# Mutating a minibinder against elongation factor Tu

The target was elongation factor Tu, possibly a single domain of it: MRDPDVEAIFKFIKPEDGGRKLCVSGYRPAHKVCENYLTTGIHHYYDKDIVYPGEFIWGTITFITPEYYPNCLWKGKIITIQEGRKIVGYAEIVKIFNKILRSDNKTEHDNGV

The starting minibinder had 74 residues: QLEYEVEAKEASAEKLLEVAKEFLKKQGLPYEEFEKAEVPPPGLAIYLFSEDYNVHVYYRNGKIHVDVQKILEQ

Co-folded model of the target and the binder:
């Protein structure tokens, strides 16, 4: 079991708008973490076994190859959640546990505390 | 979900795609119909997809990995 890379707030697009009907922990979508670069992240949702579109869901993402995308994330960044070209939701980065992913030029603005 | 690994002392985008193509064909999946996400020059991780499948091909720890996940609601 690998430790998560980031904590995030997820919001999924409703099925009538092209999104998923539901998600459960273990979902492995693509994320656009850098321009022109999609990578896989594994989701874990904190409070529910099943999550639905329209809710703000707290959880974590564990990326499959975080070392290939160093310095690309920062607190407050919004990344896509995708199935192929289709965007099915968004994730806002709220905490970065794996320092390799943290953008150095953003750390001095990380809420100042 | 299907997982495949093969030892490789080195990798390239071309080798990743070759390994993925062979595995997908062996599984009866239509490789030629899969779309490929952009592959920036330094990346050793490729995302292939269709309406029904996500395929993640990456080089890590001396192995090329192919991970096939069917796009389904649970």
């Amino acid at each position: 079991m690998r430790d998560p890379d980031v904590e995030a707030i997820f919001k999924f697009i409703k099925p009538e708008d092209g999104g998923r009907k539901l998600c459960v922990s273990g979902y492995r979508p693509a994320h656009k973490v850098c321009e022109n670069y999609l990578t896989t992240g594994i989701h874990h949702y904190y409070d529910k076994d099943i999550v639905y579109p329209g809710e703000f869901i707290w959880g974590t993402i564990t990326f499959i190859t975080p070392e290939y995308y160093p310095n690309c994330l920062w607190k407050g960044k919004i990344i896509t959640i995708q199935e192929g070209r289709k965007i099915v939701g968004y994730a806002e980065i709220v905490k970065i546990f794996n320092k390799i992913l943290r953008s150095d030029n953003k750390t001095e603005h990380d809420n100042g505390v | 979900q299907l997982e495949y690994e093969v030892e490789a002392k080195e990798a390239s985008a071309e080798k990743l795609l070759e390994v993925a193509k062979e595995f997908l064909k062996k599984q009866g999946l239509p490789y030629e119909e899969f779309e490929k996400a952009e592959v920036p020059p330094p990346g050793l991780a490729i995302y292939l997809f269709s309406e029904d499948y996500n395929v993640h091909v990456y080089y890590r720890n001396g192995k090329i990995h192919v991970d096939v996940q069917k796009i389904l609601e649970q």

The site spanned a target strand from Tyr37 to Thr40, a loop and short helix from Ile64 to Tyr69, Arg28, and the stretch from Glu83 to Arg85. The binder covered it with three strands and their neighboring loops. All structures and binding outcomes here were computed, with none measured. Each mutant was made from the best design so far, called the parent, and compared with it.

## Around the target's Glu67 and Tyr68

The first mutant, with proline in place of Glu38 and lysine in place of Leu44, was predicted to bind far better than the starting design. Both mutations lay in a binder loop. Pro38 kept glutamate's contact with the target's Asn36 and also reached Tyr37, while Lys44 lay against the target's Tyr68 as leucine had. The binder shifted, and its Tyr47 left the target's Gly84 for Thr39 and Thr40. Neither mutation could be credited alone, and both were carried forward.

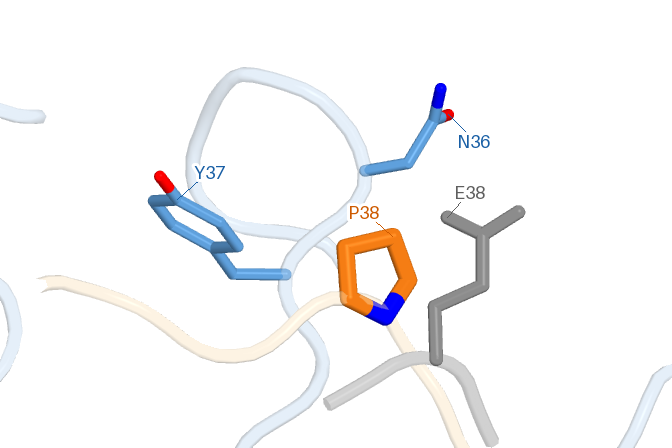
Proline in place of Glu38 beside the target's Asn36 and Tyr37, with the old side chain gray, the new one orange and target residues blue. In every panel, a dashed line is a polar contact in that particular model; the text counts only contacts that most of the models share.

The next mutation put isoleucine in place of Arg60, in the binder's third strand, and the predicted outcome was a decline in binding. Arginine had formed a salt bridge with the target's Glu67 and a hydrogen bond to the backbone of Ile64. Isoleucine could make neither and simply rested against the target's Thr65, apparently a poor exchange.

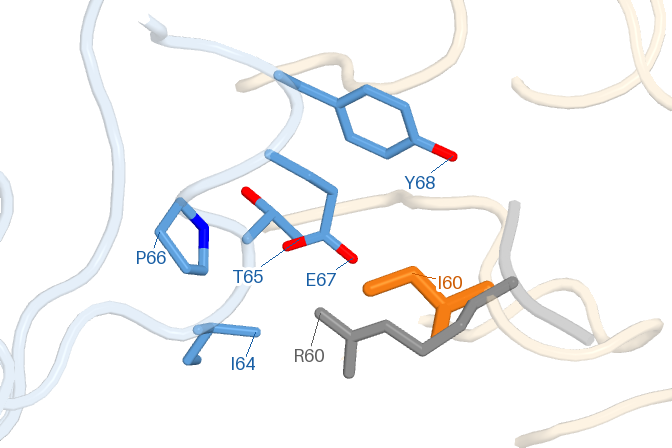
Isoleucine in place of Arg60, with target residues Ile64 to Tyr68.

With aspartate in place of the binder's Lys44, predicted affinity fell steeply. Lysine had packed against the target's Tyr68, but this mutant could not be placed reliably on the target at all. Leucine and lysine both offer a stretch of hydrocarbon to an aromatic ring, which the short, negatively charged aspartate probably could not replace.

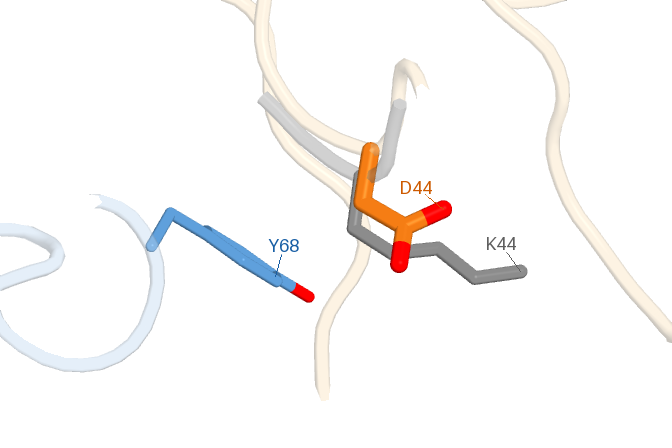
Aspartate in place of Lys44, with the target's Tyr68.

## Along the binder's second strand

The mutant with valine in place of Ser50, in the loop after this strand, looked like a far worse binder in the model. Serine had only grazed the target's Gly84, and valine found no consistent partner. Elsewhere, the binder's Tyr47 traded its bond to the target's Thr40 for one to the Gly84 backbone, and Pro40 left the target's Tyr69. The effect may have been indirect, through the loop's shape.

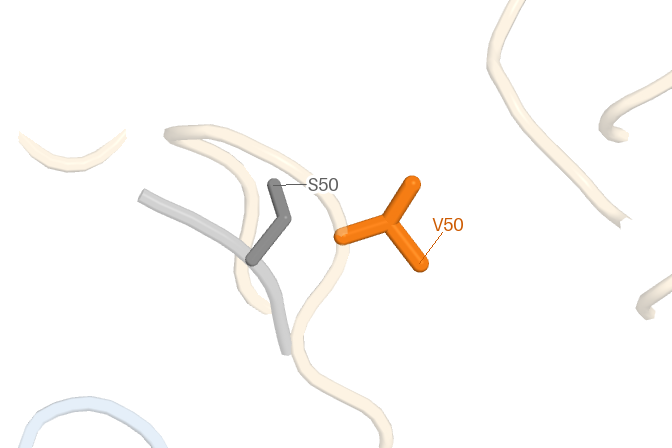
Valine in place of Ser50, with the old binder laid onto the new pose and no target residue near enough to draw.

Isoleucine was then tried in place of Ala45, within the strand, and the result was a large predicted decline. Both side chains packed on the target's Tyr68 and Tyr69, but the binder's Pro38 and Tyr47 each lost contacts. The larger, branched side chain may have propped open a snug part of the interface.

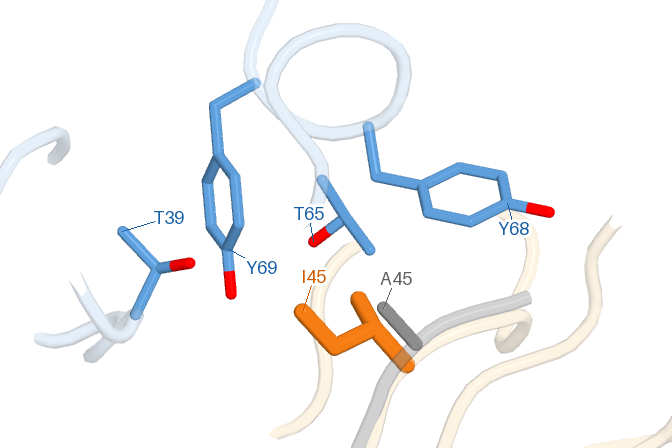
Isoleucine in place of Ala45, with the target's Thr39, Thr65, Tyr68 and Tyr69.

When isoleucine went in place of the binder's Tyr47, predicted affinity rose. Tyrosine had touched the target's Ala30, Leu38, Thr39 and Thr40, hydrogen bonding to the last. Isoleucine packed only on Leu38 and Thr39, while the binder's Asn54 left the target's Gly84 backbone and bonded to Thr40. A compact nonpolar side chain seemed to fit better despite touching less, and this mutant became the parent.

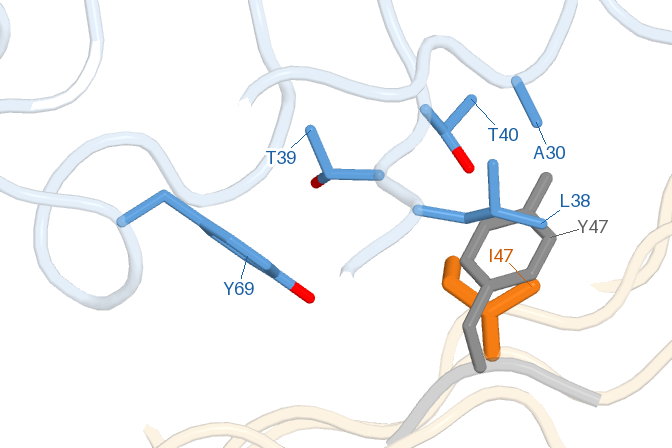
Isoleucine in place of Tyr47, with the target's Ala30, Leu38, Thr39, Thr40 and Tyr69.

## Across the target's Arg28, Glu83 and Thr40

The mutant carrying methionine in place of Gln69, in the binder's fourth strand, was predicted to bind far worse than the parent. Methionine kept glutamine's packing on the target's Arg28 and added contact with Thr40, so lost contacts did not explain the result. A polar tip may be better suited to the space beside arginine.

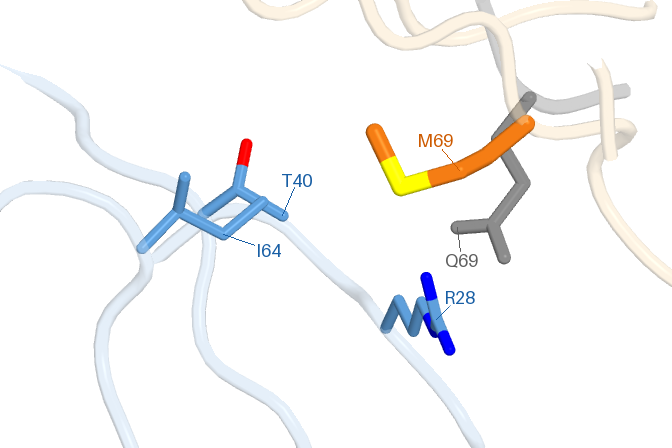
Methionine in place of Gln69, with the target's Arg28, Thr40 and Ile64.

Two loop mutations came together, glutamine in place of Glu35 and threonine in place of Ile71, and predicted binding declined sharply. The binder's salt bridge from position 35 to the target's Arg85 became a neutral hydrogen bond. Thr71 still packed on the target's Glu83 and made a backbone hydrogen bond to Arg20, while the binder's Leu72 lost its own. The binder's Gln1 also let go of the target's Arg28. Losing the charge pair was a plausible cost, but the two mutations could not be separated.

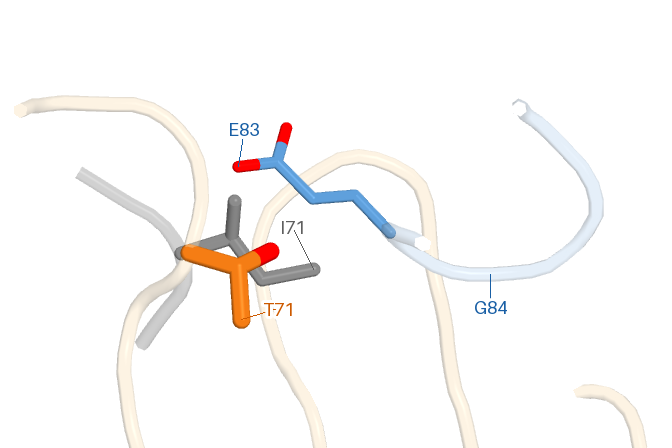
Threonine in place of Ile71, with the target's Glu83 and Gly84.

With lysine in place of the binder's Ile47, computed affinity dropped a long way. Lysine kept contact with the target's Leu38, lost Thr39 and hydrogen bonded to Thr40. The binder's Asn54 lost its bond to that threonine, and His56 stopped packing on the target's Ile64 and Thr65. Like tyrosine before it, lysine may have competed with Asn54, and it also brought a charge into a partly nonpolar spot.

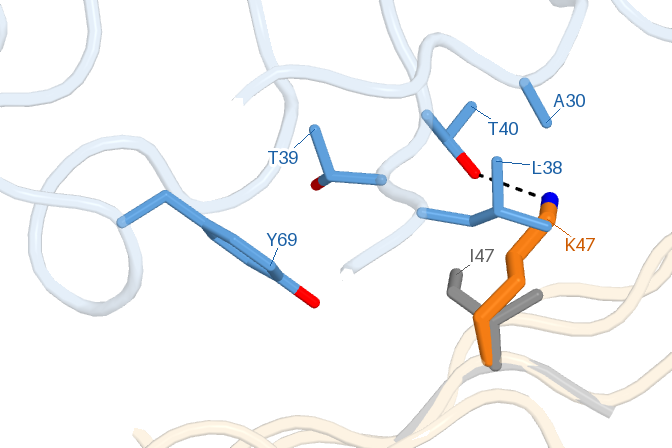
Lysine in place of Ile47, with the target's Ala30, Leu38, Thr39, Thr40 and Tyr69.

## The binder's loop at Tyr37 of the target, and its tail

The mutant with valine in place of the binder's Pro40 was modelled as a far worse binder. Both residues packed on the target's Tyr37 and Tyr69, leaving no explanation in the contacts. Proline restricts the backbone, so it may have held the loop in a shape that suited those rings.

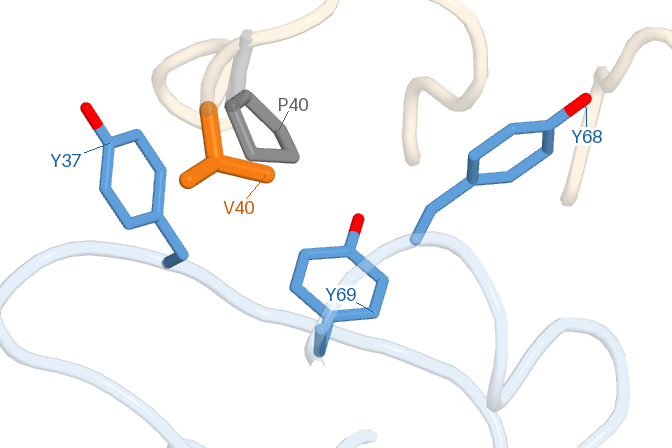
Valine in place of Pro40, with the target's Tyr37, Tyr68 and Tyr69.

Alanine in place of Gln69, combined with histidine in place of Gln74, produced a large decline in predicted binding. Ala69 still touched the target's Arg28 but offered no polar group. At the binder's C-terminus, Gln74 had packed on the target's Arg20 and Leu22, whereas histidine only brushed that loop. Either mutation, or both, could have been responsible.

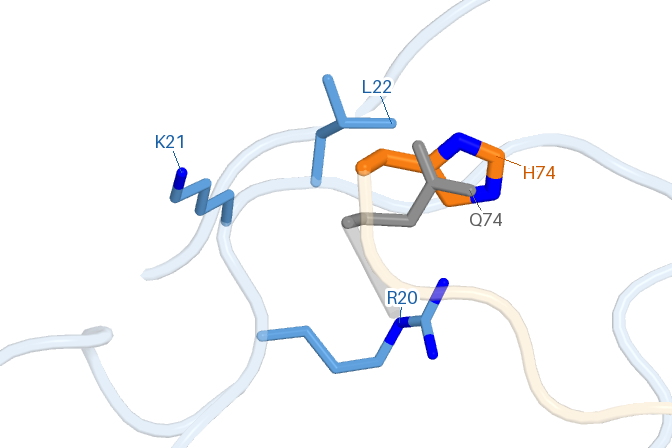
Histidine in place of Gln74, with the target's Arg20, Lys21 and Leu22.

When leucine went in place of the binder's Val39, expected affinity fell sharply. Each side chain made only glancing contact with the target's Tyr37, so the interface gave no clear reason. Sitting between two prolines, valine may have mattered more to the loop's own structure.

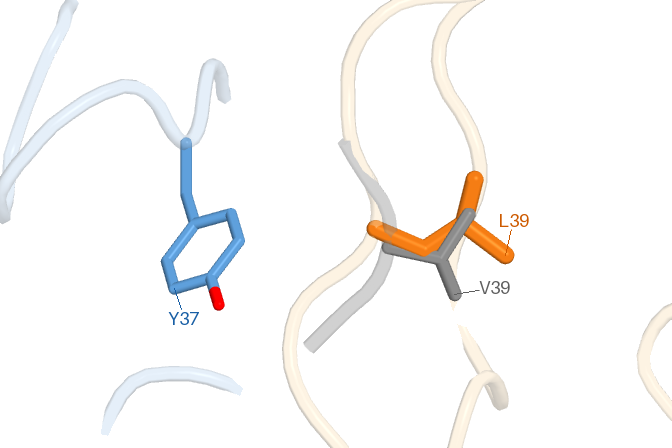
Leucine in place of Val39, with the target's Tyr37.

## From the target's Gly84 to Thr65

The mutant with tyrosine in place of the binder's Ile71 was predicted to bind better than the parent. Tyrosine kept isoleucine's packing on the target's Glu83 and added a hydrogen bond to the backbone of Gly84. Its ring and hydroxyl probably let it pack and bond at once, as isoleucine could not. This mutation was carried forward.

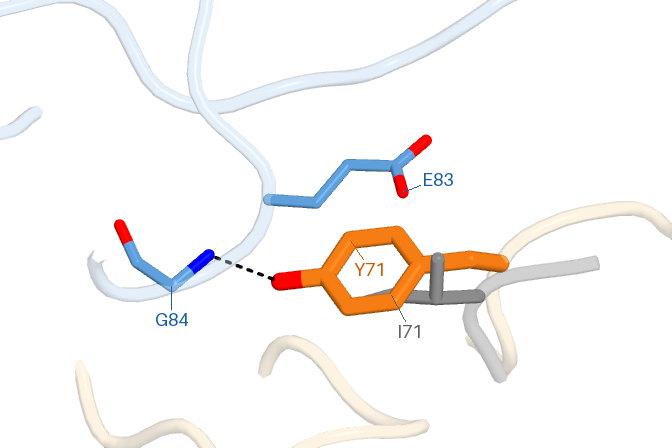
Tyrosine in place of Ile71, with the target's Glu83 and Gly84.

Glutamine was put in place of the binder's Pro38, and predicted binding was essentially unchanged. It packed on the target's Tyr37 but gave up proline's contact with Asn36, suggesting that neither the ring nor that contact was essential. The parent kept proline.

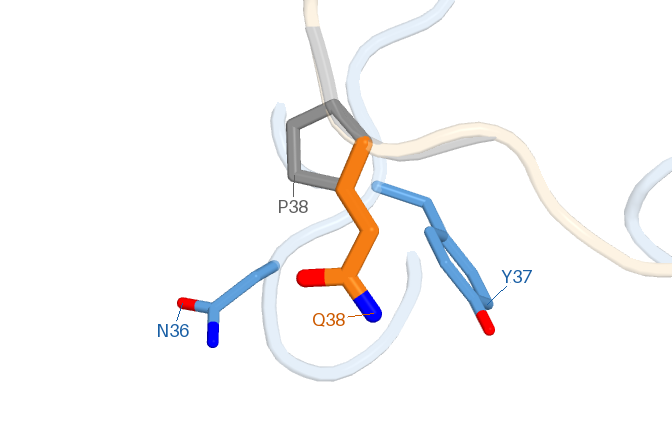
Glutamine in place of Pro38, with the target's Asn36 and Tyr37.

With glutamate in place of the binder's Gln69, predicted affinity held about level. In this parent, glutamine packed on the target's Arg28 and hydrogen bonded to its backbone. Glutamate kept the packing and swapped that bond for a salt bridge, while the binder's Gln1 lost its bond to Arg28. The gains and losses apparently balanced, and glutamine stayed.

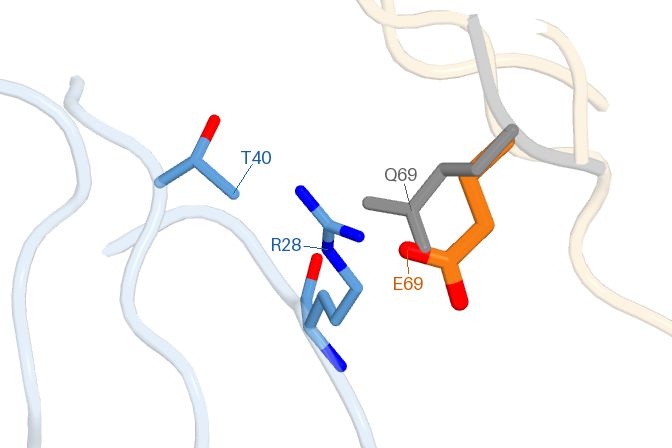
Glutamate in place of Gln69, with the target's Arg28 and Thr40.

The mutant with tyrosine in place of His56, in the binder's third strand, looked far worse than the parent in the prediction. Histidine had hydrogen bonded to the target's Thr40 and Thr65 and packed on both and on Ile64. Tyrosine kept the packing and the Thr65 bond but traded the Thr40 bond for one to Thr39. Despite new contacts elsewhere, the binder's Ala37 and Pro38 lost their packing on the target, suggesting that the larger ring disturbed the fit.

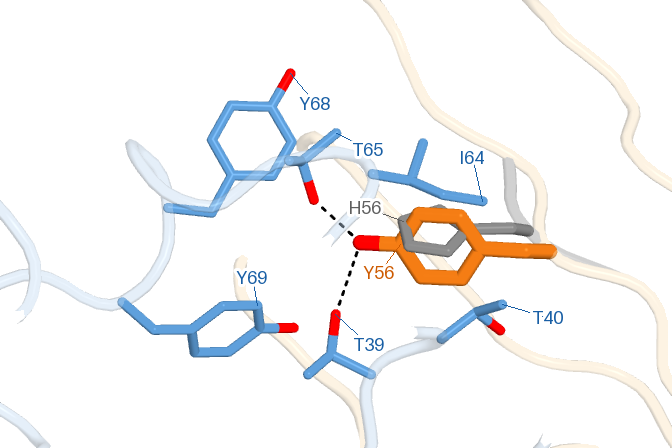
Tyrosine in place of His56, with the target's Thr39, Thr40, Ile64, Thr65, Tyr68 and Tyr69.

## The whole interface

The best design carried Pro38, Lys44, Ile47 and Tyr71. It was predicted to bind far better than the starting design, with a confidently modelled interface.

Its sequence was: QLEYEVEAKEASAEKLLEVAKEFLKKQGLPYEEFEKAPVPPPGKAIILFSEDYNVHVYYRNGKIHVDVQKYLEQ

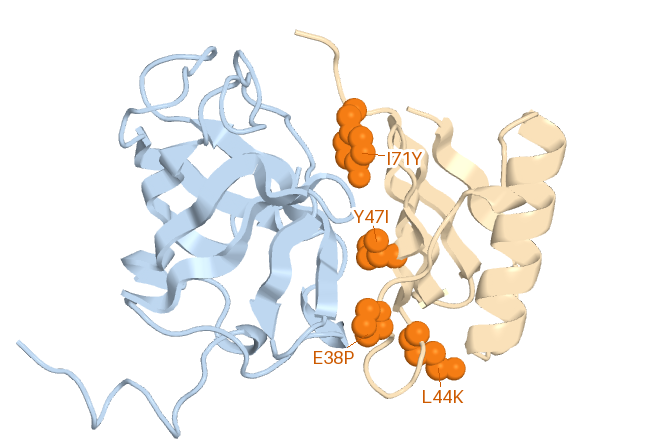
The final complex, with the target pale blue, the binder pale orange and the side chains that differ from the start as orange spheres.

Against the target's Tyr37, Tyr68 and Tyr69, the predictions favored proline at binder position 40, a small residue at 45 and a side chain with some hydrocarbon length at 44. Around the target's Thr39 and Thr40, they favored compact, nonpolar isoleucine at binder position 47, with Asn54 and His56 supplying the hydrogen bonds.

Elsewhere they favored matched polar partners: the binder's Arg60 for the target's Glu67, glutamine or glutamate at 69 for Arg28, and tyrosine at 71 for Glu83 and the Gly84 backbone. The binder's Glu35 and Gln74 seemed worth keeping, although neither was mutated alone, and position 38 accepted proline or glutamine.

The predictions argued against added bulk at binder positions 45 and 56, aspartate at 44, lysine at 47, and nonpolar replacements at 60 and 69. They also favored retaining the binder's Val39 and Ser50, even though both had little contact with the target.